The target is a protein containing a DUF302 domain, with this sequence: MKVSLSTTREKTTLAPTQLLIFGNPKVGTPLMKCGRTVAIDLPQKLLVWQNSEGTTSVAYNDPVYLGKRHQLSQACNALLKKVAGVLEAIALDAIR

Its binding site combines exposed strand backbone with neighbouring helix and loop residues. The binder is a nanobody of 122 residues, which starts as: QVQLQESGGGLVQAGGSLRLSCAASGSISSISTYGWYRQAPGKEREFVATIDHLGRAYYADSVKGRFTISRDNAKNTVYLQMNSLKPEDTAVYYCAVKVFYRGLTVEITTYWGQGTQVTVSS

The two are predicted to dock like this:
């Protein structure tokens, strides 16, 4: 799901920015079992924007950070690494 | 911020060789991919070659066997060795890099050089 982010109401402007929102219950549900509050940061999302000098950037939450933020058990580190790999692949494809 | 400085372009006769260089400087955390692209007058920018962080190279069909991409990680520099040059290789050549920045988020930014002219005369 793509969501265009804009502050174009009235005089406030934001350069074109897109938010890609995507989820897989086969990944999200196990993450919530690790720590329910991680759900506030789900589904995973990827931000894409143009910088003022014309370069393109992509950003997403580091799953290591999400594990720390929600105090997920160390037993879930392998899952967080798999999520990190998937997010990196999607990010590289999106910036292509 | 990353700055890219291309060099090595110029005028060369068909059959000749040129070596392009592109040095990256600035706030470089890690470079995932270097790429070379080119744009001839009146045409869209096209892919020439990429080299990833594992040293795997990919080439456009039109340049395979003639061009070689390489990287020097110690110097944050990518090279394009162009042999057996043809007039249709005439274009502005751009380098591009994808740079990773890791913190609370993972950010990937593509940076582009300003381009270097390559002209191949018959």
């Amino acid at each position: 799901m793509k969501v265009s982010l804009s502050t174009t109401r009235e005089k406030t402007t934001l350069a074109p920015t897109q938010l890609l929102i995507f989820g897989n219950p086969k990944v999200g549900t196990p993450l919530m079992k690790c720590g329910r509050t991680v759900a506030i940061d789900l589904p995973q999302k990827l931000l894409v924007w143009q910088n003022s000098e014309g370069t393109t950037s992509v950003a997403y939450n580091d799953p290591v950070y999400l594990g720390k933020r929600h105090q997920l058990s160390q037993a879930c580190n392998a899952l967080l690494k798999k999520v990190a790999g998937v997010l990196e692949a999607i990010a590289l494809d999106a910036i292509r | 911020q990353v700055q890219l400085q291309e060099s090595g372009g110029g005028l060369v006769q068909a059959g000749g060789s040129l070596r392009l260089s592109c040095a990256a400087s600035g706030s470089i955390s890690s470079i995932s991919t270097y790429g070379w692209y080119r744009q001839a007058p009146g045409k869209e920018r096209e892919f020439v070659a990429t080299i990833d962080h594992l040293g795997r190279a990919y080439y456009a069909d039109s340049v395979k066997g003639r061009f070689t991409i390489s990287r020097d990680n110690a110097k944050n520099t990518v090279y394009l060795q162009m042999n057996s040059l043809k007039p249709e290789d005439t274009a502005v050549y751009y380098c591009a890099v994808k740079v990773f920045y890791r913190g609370l988020t993972v950010e990937i930014t593509t940076y582009w050089g300003q381009g270097t002219q390559v002209t191949v005369s018959s």

All structures here are predicted, and each outcome comes from a computed assessment of the interface, with nothing measured. Residues are numbered sequentially along each chain, without an antibody scheme.

In the starting model, the nanobody's third binding loop, CDR3, lies along a target strand. Binder residues 104, 106, 108 and 110 form backbone hydrogen bonds with the target's Asp62, Tyr60, Val58 and Thr56, while several CDR3 side chains reach the target helix bearing Glu88, Leu92 and Ile95. Each step makes one or more replacements in the best binder so far, called the reference, and is compared with it.

Does isoleucine in place of Thr33 hurt or help binding to the target?

It is predicted to help. Thr33, in CDR1, has no steady contact with the target, whereas isoleucine just reaches the target's Leu92. The binder's Tyr111 also settles against target Thr55. A nonpolar side chain plausibly suits a neighbouring leucine better than a hydroxyl does, although the contact is slight. Ile33 is carried forward.

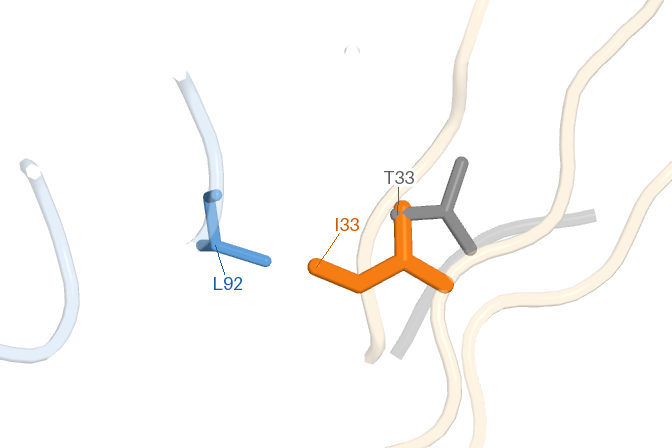
Isoleucine in place of Thr33 near target Leu92, with the old side chain gray, the new one orange and the target's residues blue. These views use one predicted model apiece and draw its polar contacts as dashes; a bond that most other predictions lack is treated as absent in the text.

Is complex formation favoured or disfavoured by tryptophan in place of Lys98 together with arginine in place of Leu104?

Favoured, in the model. Lys98 rests against the target's Ile95, while the broad tryptophan ring covers Leu92 and Arg96 as well. Further along CDR3, Arg104 keeps leucine's backbone bond to target Asp62 and its contact with Tyr65. Wider coverage of a hydrophobic patch is a likely explanation, but the two replacements are not separated. Both enter the reference.

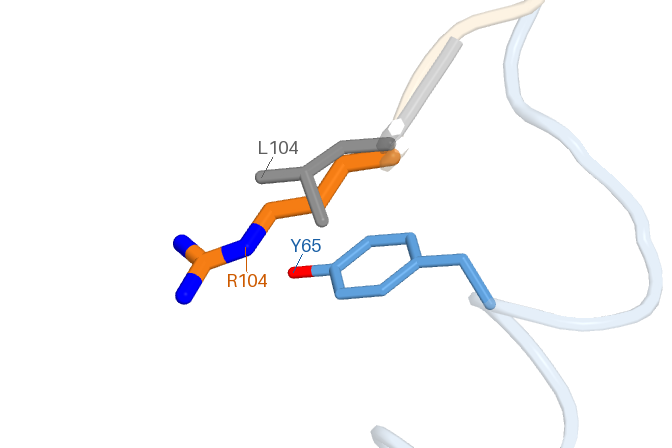
Arginine in place of Leu104, with target Tyr65.

Does alanine in place of Val106 impair binding?

No, predicted binding is left intact. Alanine keeps the backbone bond to the target's Tyr60 and still lies against Tyr60 and Asp62, while the binder's Ile108 gains contact with target Ala91. This CDR3 position appears to depend more on its backbone than on valine's extra bulk. With no clear gain, Val106 stays.

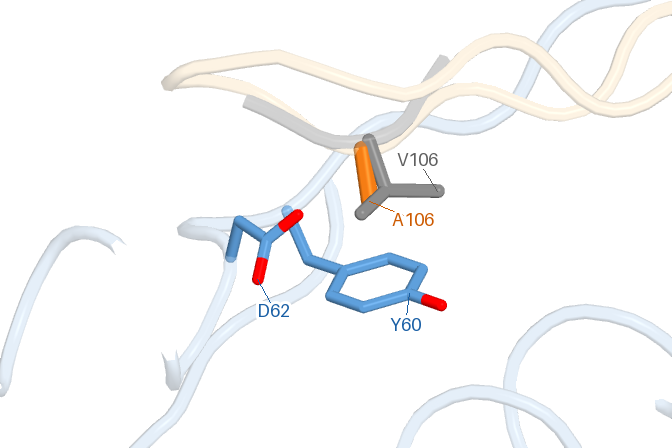
Alanine in place of Val106, with target Tyr60 and Asp62.

Does arginine in place of Thr110 hurt or help?

It helps, by the prediction. Threonine offers only a backbone bond to the target's Thr56. Arginine keeps it, adds another hydrogen bond to Thr56, bonds to the backbone of Ile95 and Arg96, and leans on Ile95. Its length and its hydrogen-bond donors seem to let it span from the strand to the end of the helix. Arg110 joins the reference.

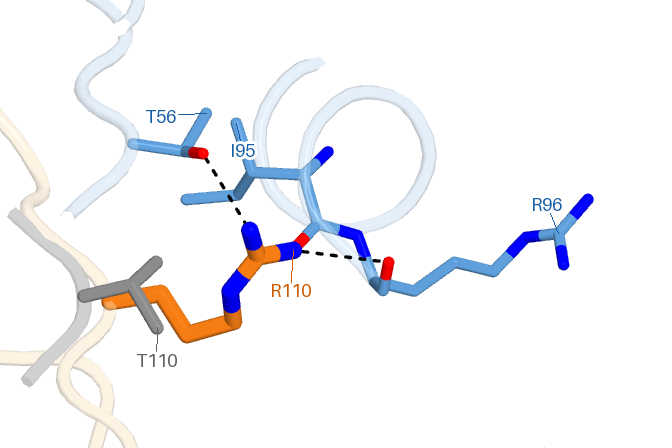
Arginine in place of Thr110, with target Thr56, Ile95 and Arg96.

Is the complex favoured or disfavoured by glutamine in place of Arg110?

Disfavoured, as computed. Only the backbone bond to target Thr56 survives, and the links to Ile95 and Arg96 disappear. Glutamine can donate hydrogen bonds too, but it is shorter and uncharged, which may explain why it fails to engage the end of the helix. The reference keeps arginine.

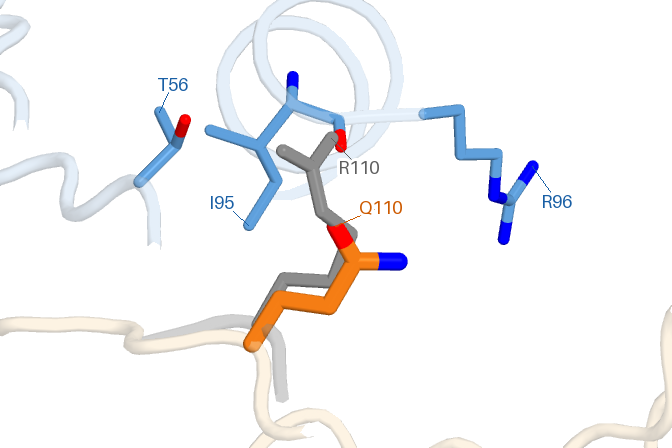
Glutamine in place of Arg110, with target Thr56, Ile95 and Arg96.

Does isoleucine in place of Glu107 impair binding?

No, it improves predicted binding. Glutamate at this CDR3 position lies against the target's Trp49, while isoleucine brushes Trp49, Ser57, Val58 and Ala59. Since the new contacts are light, the benefit may come from taking a charge off a largely nonpolar surface, and from isoleucine's preference for strand conformations. Ile107 is kept.

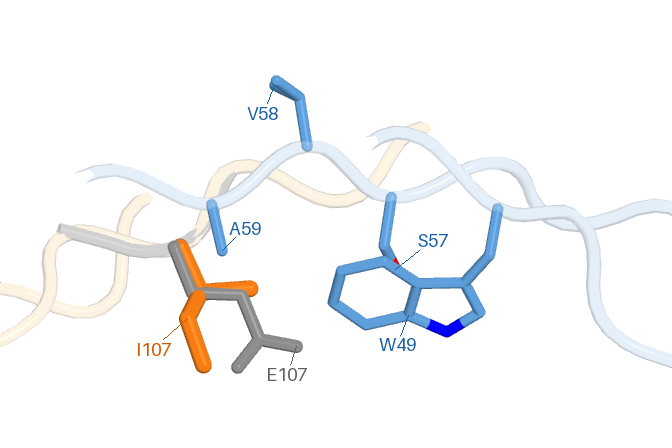
Isoleucine in place of Glu107, with target Trp49, Ser57, Val58 and Ala59.

Does tyrosine in place of Thr109 hurt or help?

It is predicted to hurt badly. Threonine's hydrogen bond to the target's Ser57 gives way to simple packing, and the binder's Tyr111 loses its contact with target Thr55. Both side chains carry a hydroxyl, but tyrosine holds it much further out, on a ring that probably fits poorly beside the paired strands. Thr109 stays.

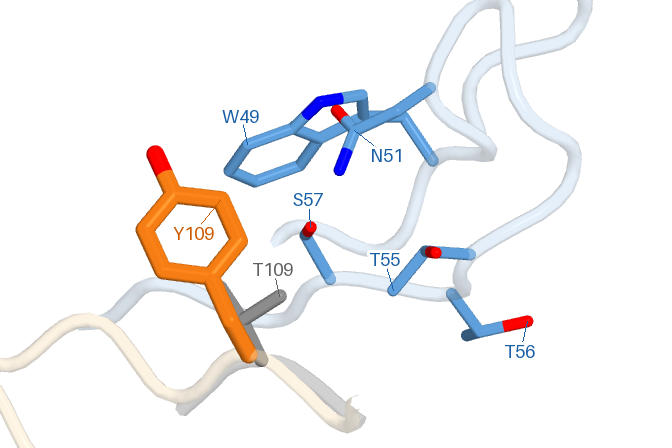
Tyrosine in place of Thr109, with target Trp49, Asn51, Thr55, Thr56 and Ser57.

Is complex formation favoured or disfavoured by leucine in place of Val99?

Neither; the model finds it essentially unaffected. Although position 99 belongs to CDR3, neither side chain makes lasting contact with the target, so a modest exchange between hydrophobic residues presumably has little to act on. The reference is unchanged.

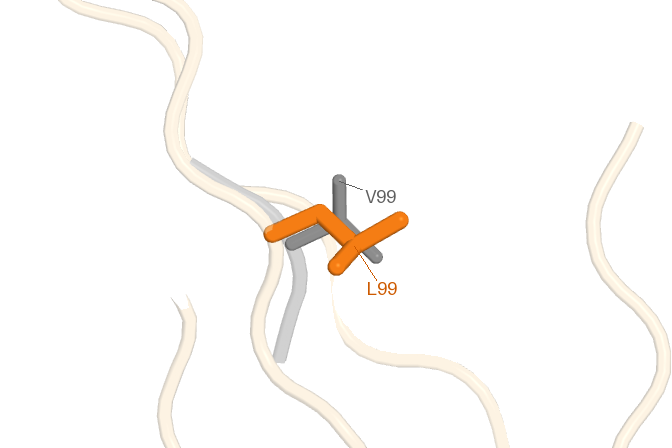
Leucine in place of Val99, with no target residue close enough to draw.

Does serine in place of Arg102 impair binding?

No, binding is expected to stay about the same. Arginine forms a salt bridge from CDR3 to the target's Glu88, and serine has no steady contact at all. The bridge apparently adds little, as often happens when water competes for both charges. The reference retains Arg102.

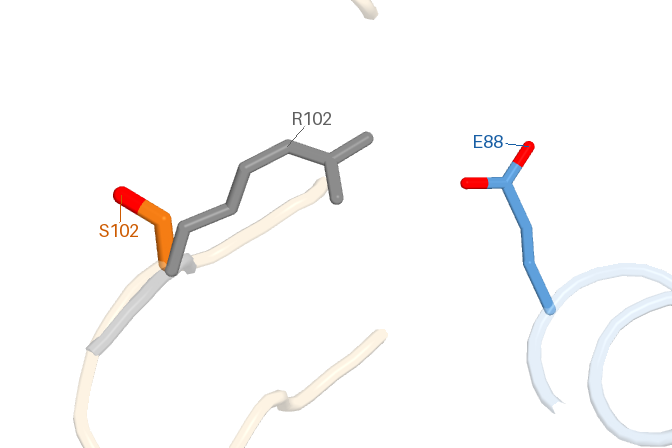
Serine in place of Arg102, with target Glu88.

Does aspartate in place of Ile107 hurt or help?

It hurts modelled binding. Aspartate still grazes the target's Val58 and Ala59 but no longer reaches Trp49 or Ser57, and a closer contact between binder Thr105 and target Tyr60 does not make up the difference. Both acidic residues have now fared worse than isoleucine here, suggesting that this surface prefers a nonpolar partner. Ile107 stays.

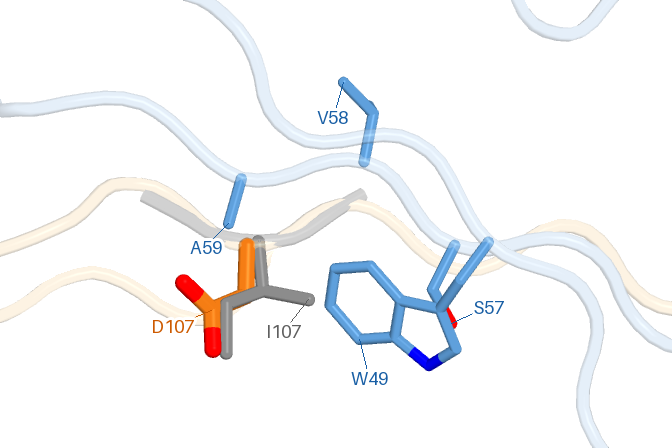
Aspartate in place of Ile107, with target Trp49, Ser57, Val58 and Ala59.

Is the complex favoured or disfavoured by leucine in place of Thr105?

Neither, according to the prediction. Threonine skims the target's Ala59 and Tyr60, whereas leucine rests on Asn61, and the binder's Trp98 gains a hydrogen bond to the backbone of target Ile95. These shifts bring no clear benefit, so this CDR3 position seems tolerant. Thr105 remains.

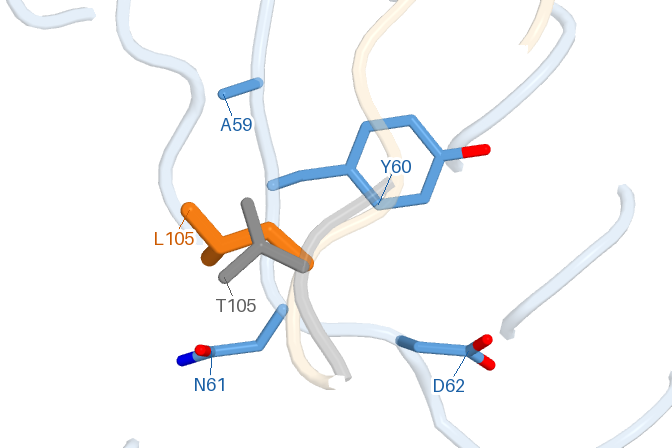
Leucine in place of Thr105, with target Ala59, Tyr60, Asn61 and Asp62.

Does lysine in place of Arg104 impair binding?

No, computed binding holds steady. Lysine preserves the backbone bond to the target's Asp62 and the contact with Tyr65. Both residues have a long, positively charged side chain that can lie along an aromatic ring, which probably makes them interchangeable here. Arg104 stays.

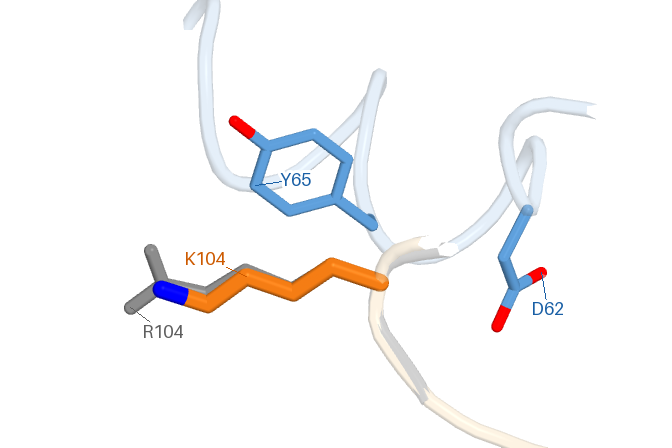
Lysine in place of Arg104, with target Asp62 and Tyr65.

Does lysine in place of Arg102, along with tyrosine in place of Ile108, hurt or help?

The pair is predicted to hurt. Lys102 gives up the salt bridge to the target's Glu88 and only grazes Asp62. Tyr108 keeps the backbone bond to target Val58 and contacts with Leu92 and Ile95, but no longer nestles against Val58. The binder's Trp98 shifts from Leu92 to Thr56 and Val58, and its Phe100 comes away from Glu88 and Leu92. Because serine at 102 is tolerated, crowding by tyrosine is the likelier cause, though it is not tested alone. Neither replacement is kept.

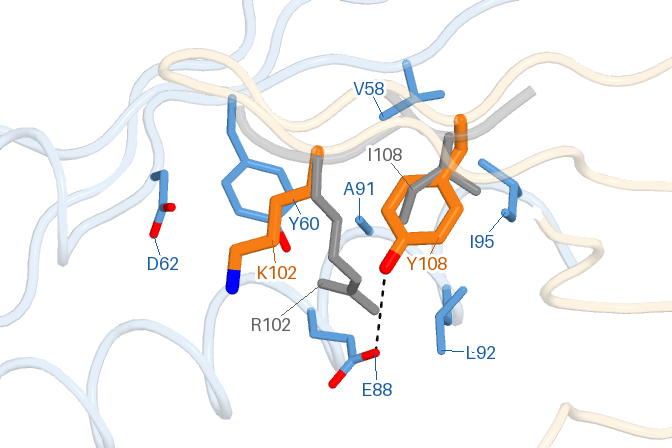
Tyrosine in place of Ile108 and lysine in place of Arg102, with target Val58, Tyr60, Asp62, Glu88, Ala91, Leu92 and Ile95.

Is complex formation favoured or disfavoured by asparagine in place of Trp98 with methionine in place of Ile108?

Strongly disfavoured, in the model. Small, polar asparagine scarcely reaches the target's Leu92 and Ile95, which tryptophan covers. Methionine keeps the backbone bond and its contacts with those two residues, but trades packing against target Val58 for Ala91. The binder's Arg110 also loses its extra bond to Thr56 and its bond to the Ile95 backbone. The hydrophobic cluster probably loosens, though the blame cannot be divided. The reference stands.

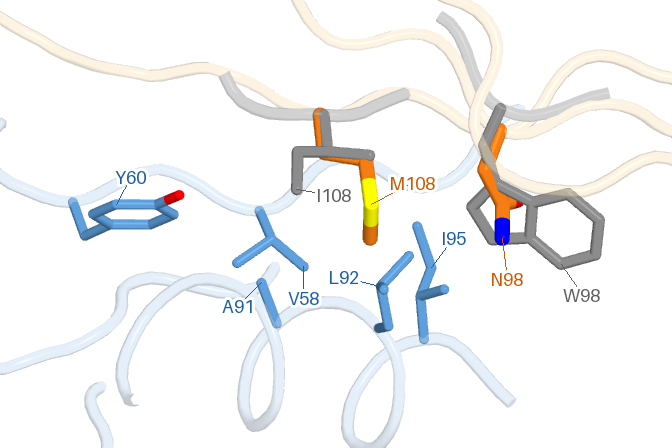
Methionine in place of Ile108 and asparagine in place of Trp98, with target Val58, Tyr60, Ala91, Leu92 and Ile95.

Does lysine in place of Ile31, together with aspartate in place of Tyr58, impair binding?

No, predicted binding improves. Position 31, in CDR1, has no steady target contact before or after. In CDR2, the binder's Tyr58 has none either, but Asp58 forms a salt bridge with target Arg96. Binder Trp98 gains a hydrogen bond to the backbone of target Ile95 while losing its packing against Leu92. The new charge pair may contribute, but neither replacement is isolated. Both are carried forward.

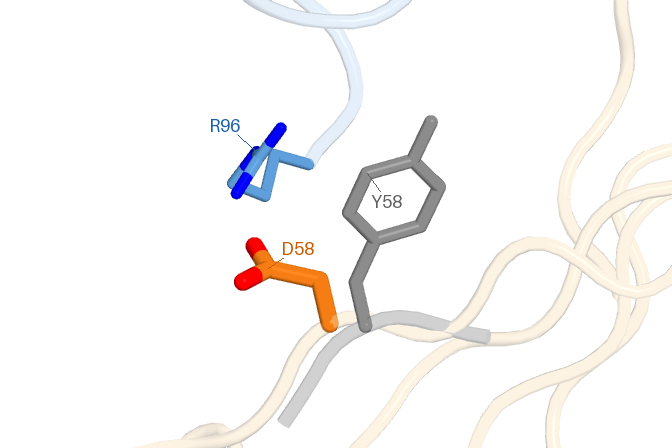
Aspartate in place of the binder's Tyr58, with target Arg96.

Does lysine in place of Phe100, with valine in place of Arg104, hurt or help?

It hurts, as modelled. Phenylalanine lies against the target's Glu88 and Leu92. Lysine instead forms a salt bridge with Glu88, and the binder's Arg102 switches its own bridge from Glu88 to Asp62. Binder Trp98 regains Leu92, and Val104 keeps the contacts with target Asp62 and Tyr65. A charge pair seems a poor substitute for the ring's packing, although valine may share the cost. Neither is adopted.

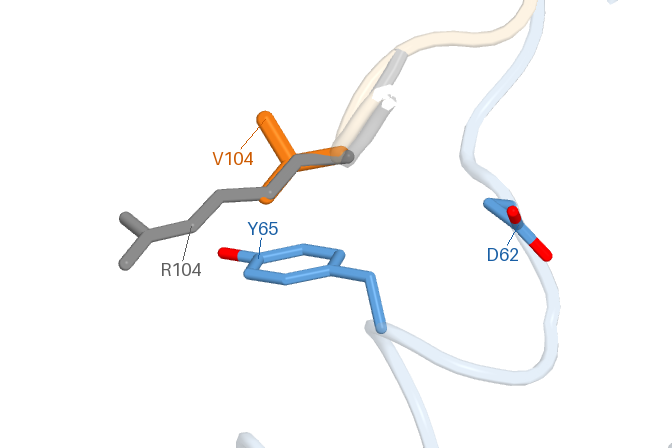
Valine in place of Arg104, with target Asp62 and Tyr65.

Is the complex favoured or disfavoured by valine in place of Ile107?

Neither; the prediction hardly changes. Valine, also branched and nonpolar, makes the same light contacts with the target's Trp49, Ser57, Val58 and Ala59. The salt bridge from binder Asp58 to target Arg96 disappears without evident cost, a reason not to overrate it. Ile107 stays.

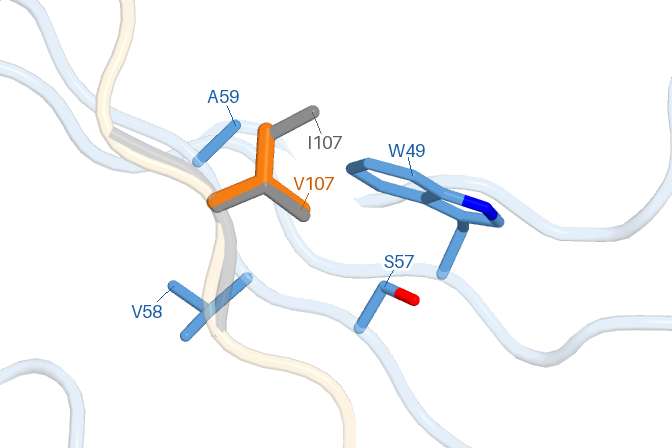
Valine in place of Ile107, with target Trp49, Ser57, Val58 and Ala59.

Does tyrosine in place of Trp98, with glutamate in place of Ile107, impair binding?

Yes, predicted binding is impaired. Tyrosine still rests on the target's Ile95 but lacks tryptophan's hydrogen bond to its backbone, and glutamate returns to target Trp49. The binder's Arg110 loses its bond to the Arg96 backbone, while its Thr105 settles against Tyr60. Glutamate has already fared worse than isoleucine here, so tyrosine's share is uncertain. Both replacements are dropped.

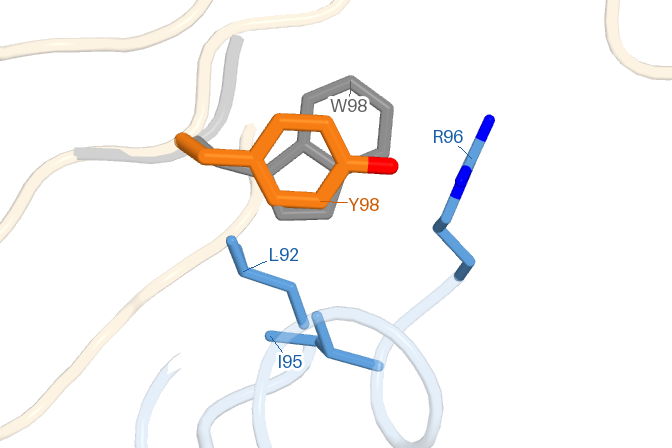
Tyrosine in place of Trp98, with target Leu92, Ile95 and Arg96.

Does alanine in place of Arg110 hurt or help?

It is expected to hurt. Alanine keeps the backbone bond to the target's Thr56 and a contact with Ile95, but cannot make arginine's other hydrogen bonds. The binder also loses the bridge from Asp58 to target Arg96 and the bond from Trp98 to Ile95, though Trp98 now leans on Arg96. As with threonine and glutamine, backbone pairing seems unable to match arginine's wider network. Arg110 stays.

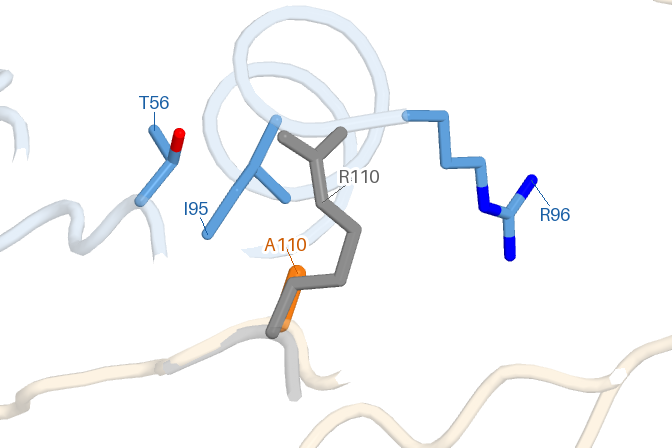
Alanine in place of Arg110, with target Thr56, Ile95 and Arg96.

Which design comes out best overall?

It is the reference carrying Lys31, Ile33, Asp58, Trp98, Arg104, Ile107 and Arg110. Its predicted binding is far better than that of the starting design, and its interface is modelled with confidence. Its sequence is: QVQLQESGGGLVQAGGSLRLSCAASGSISSKSIYGWYRQAPGKEREFVATIDHLGRADYADSVKGRFTISRDNAKNTVYLQMNSLKPEDTAVYYCAVWVFYRGRTVIITRYWGQGTQVTVSS

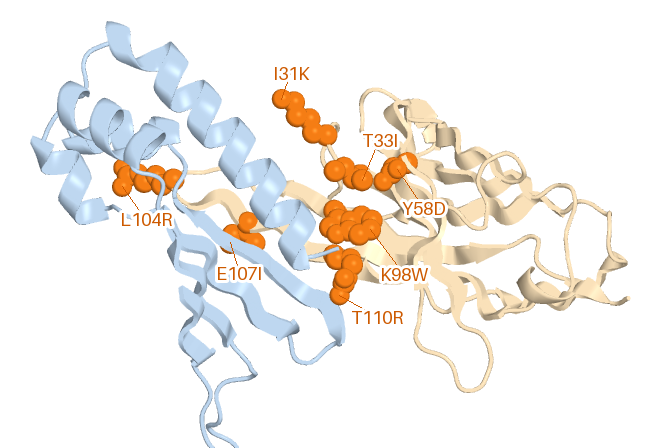
The whole final complex, with the target pale blue, the binder pale orange and the side chains that differ from the start as orange spheres.

What does this target want from a binder?

The predictions favour a CDR3 that pairs with the target strand through the backbone of positions 104, 106, 108 and 110. Around it, they favour hydrophobic cover for the target's Leu92 and Ile95, supplied by Ile33, Trp98, Phe100 and Ile108. The clearest side-chain preferences are arginine at 110 to reach the end of the helix, a small hydrogen-bonding threonine at 109, and isoleucine or valine at 107. Lys31 and Asp58 are favoured as a pair, while binder positions 99, 102, 104, 105 and 106 tolerate the single replacements tried.

The predictions argue against an acid at 107, a bulky ring at 109 and shorter side chains at 110. Less certainly, since the evidence comes from paired replacements, they also discourage shrinking Trp98, exchanging Phe100 for a charge, or putting tyrosine or methionine at 108.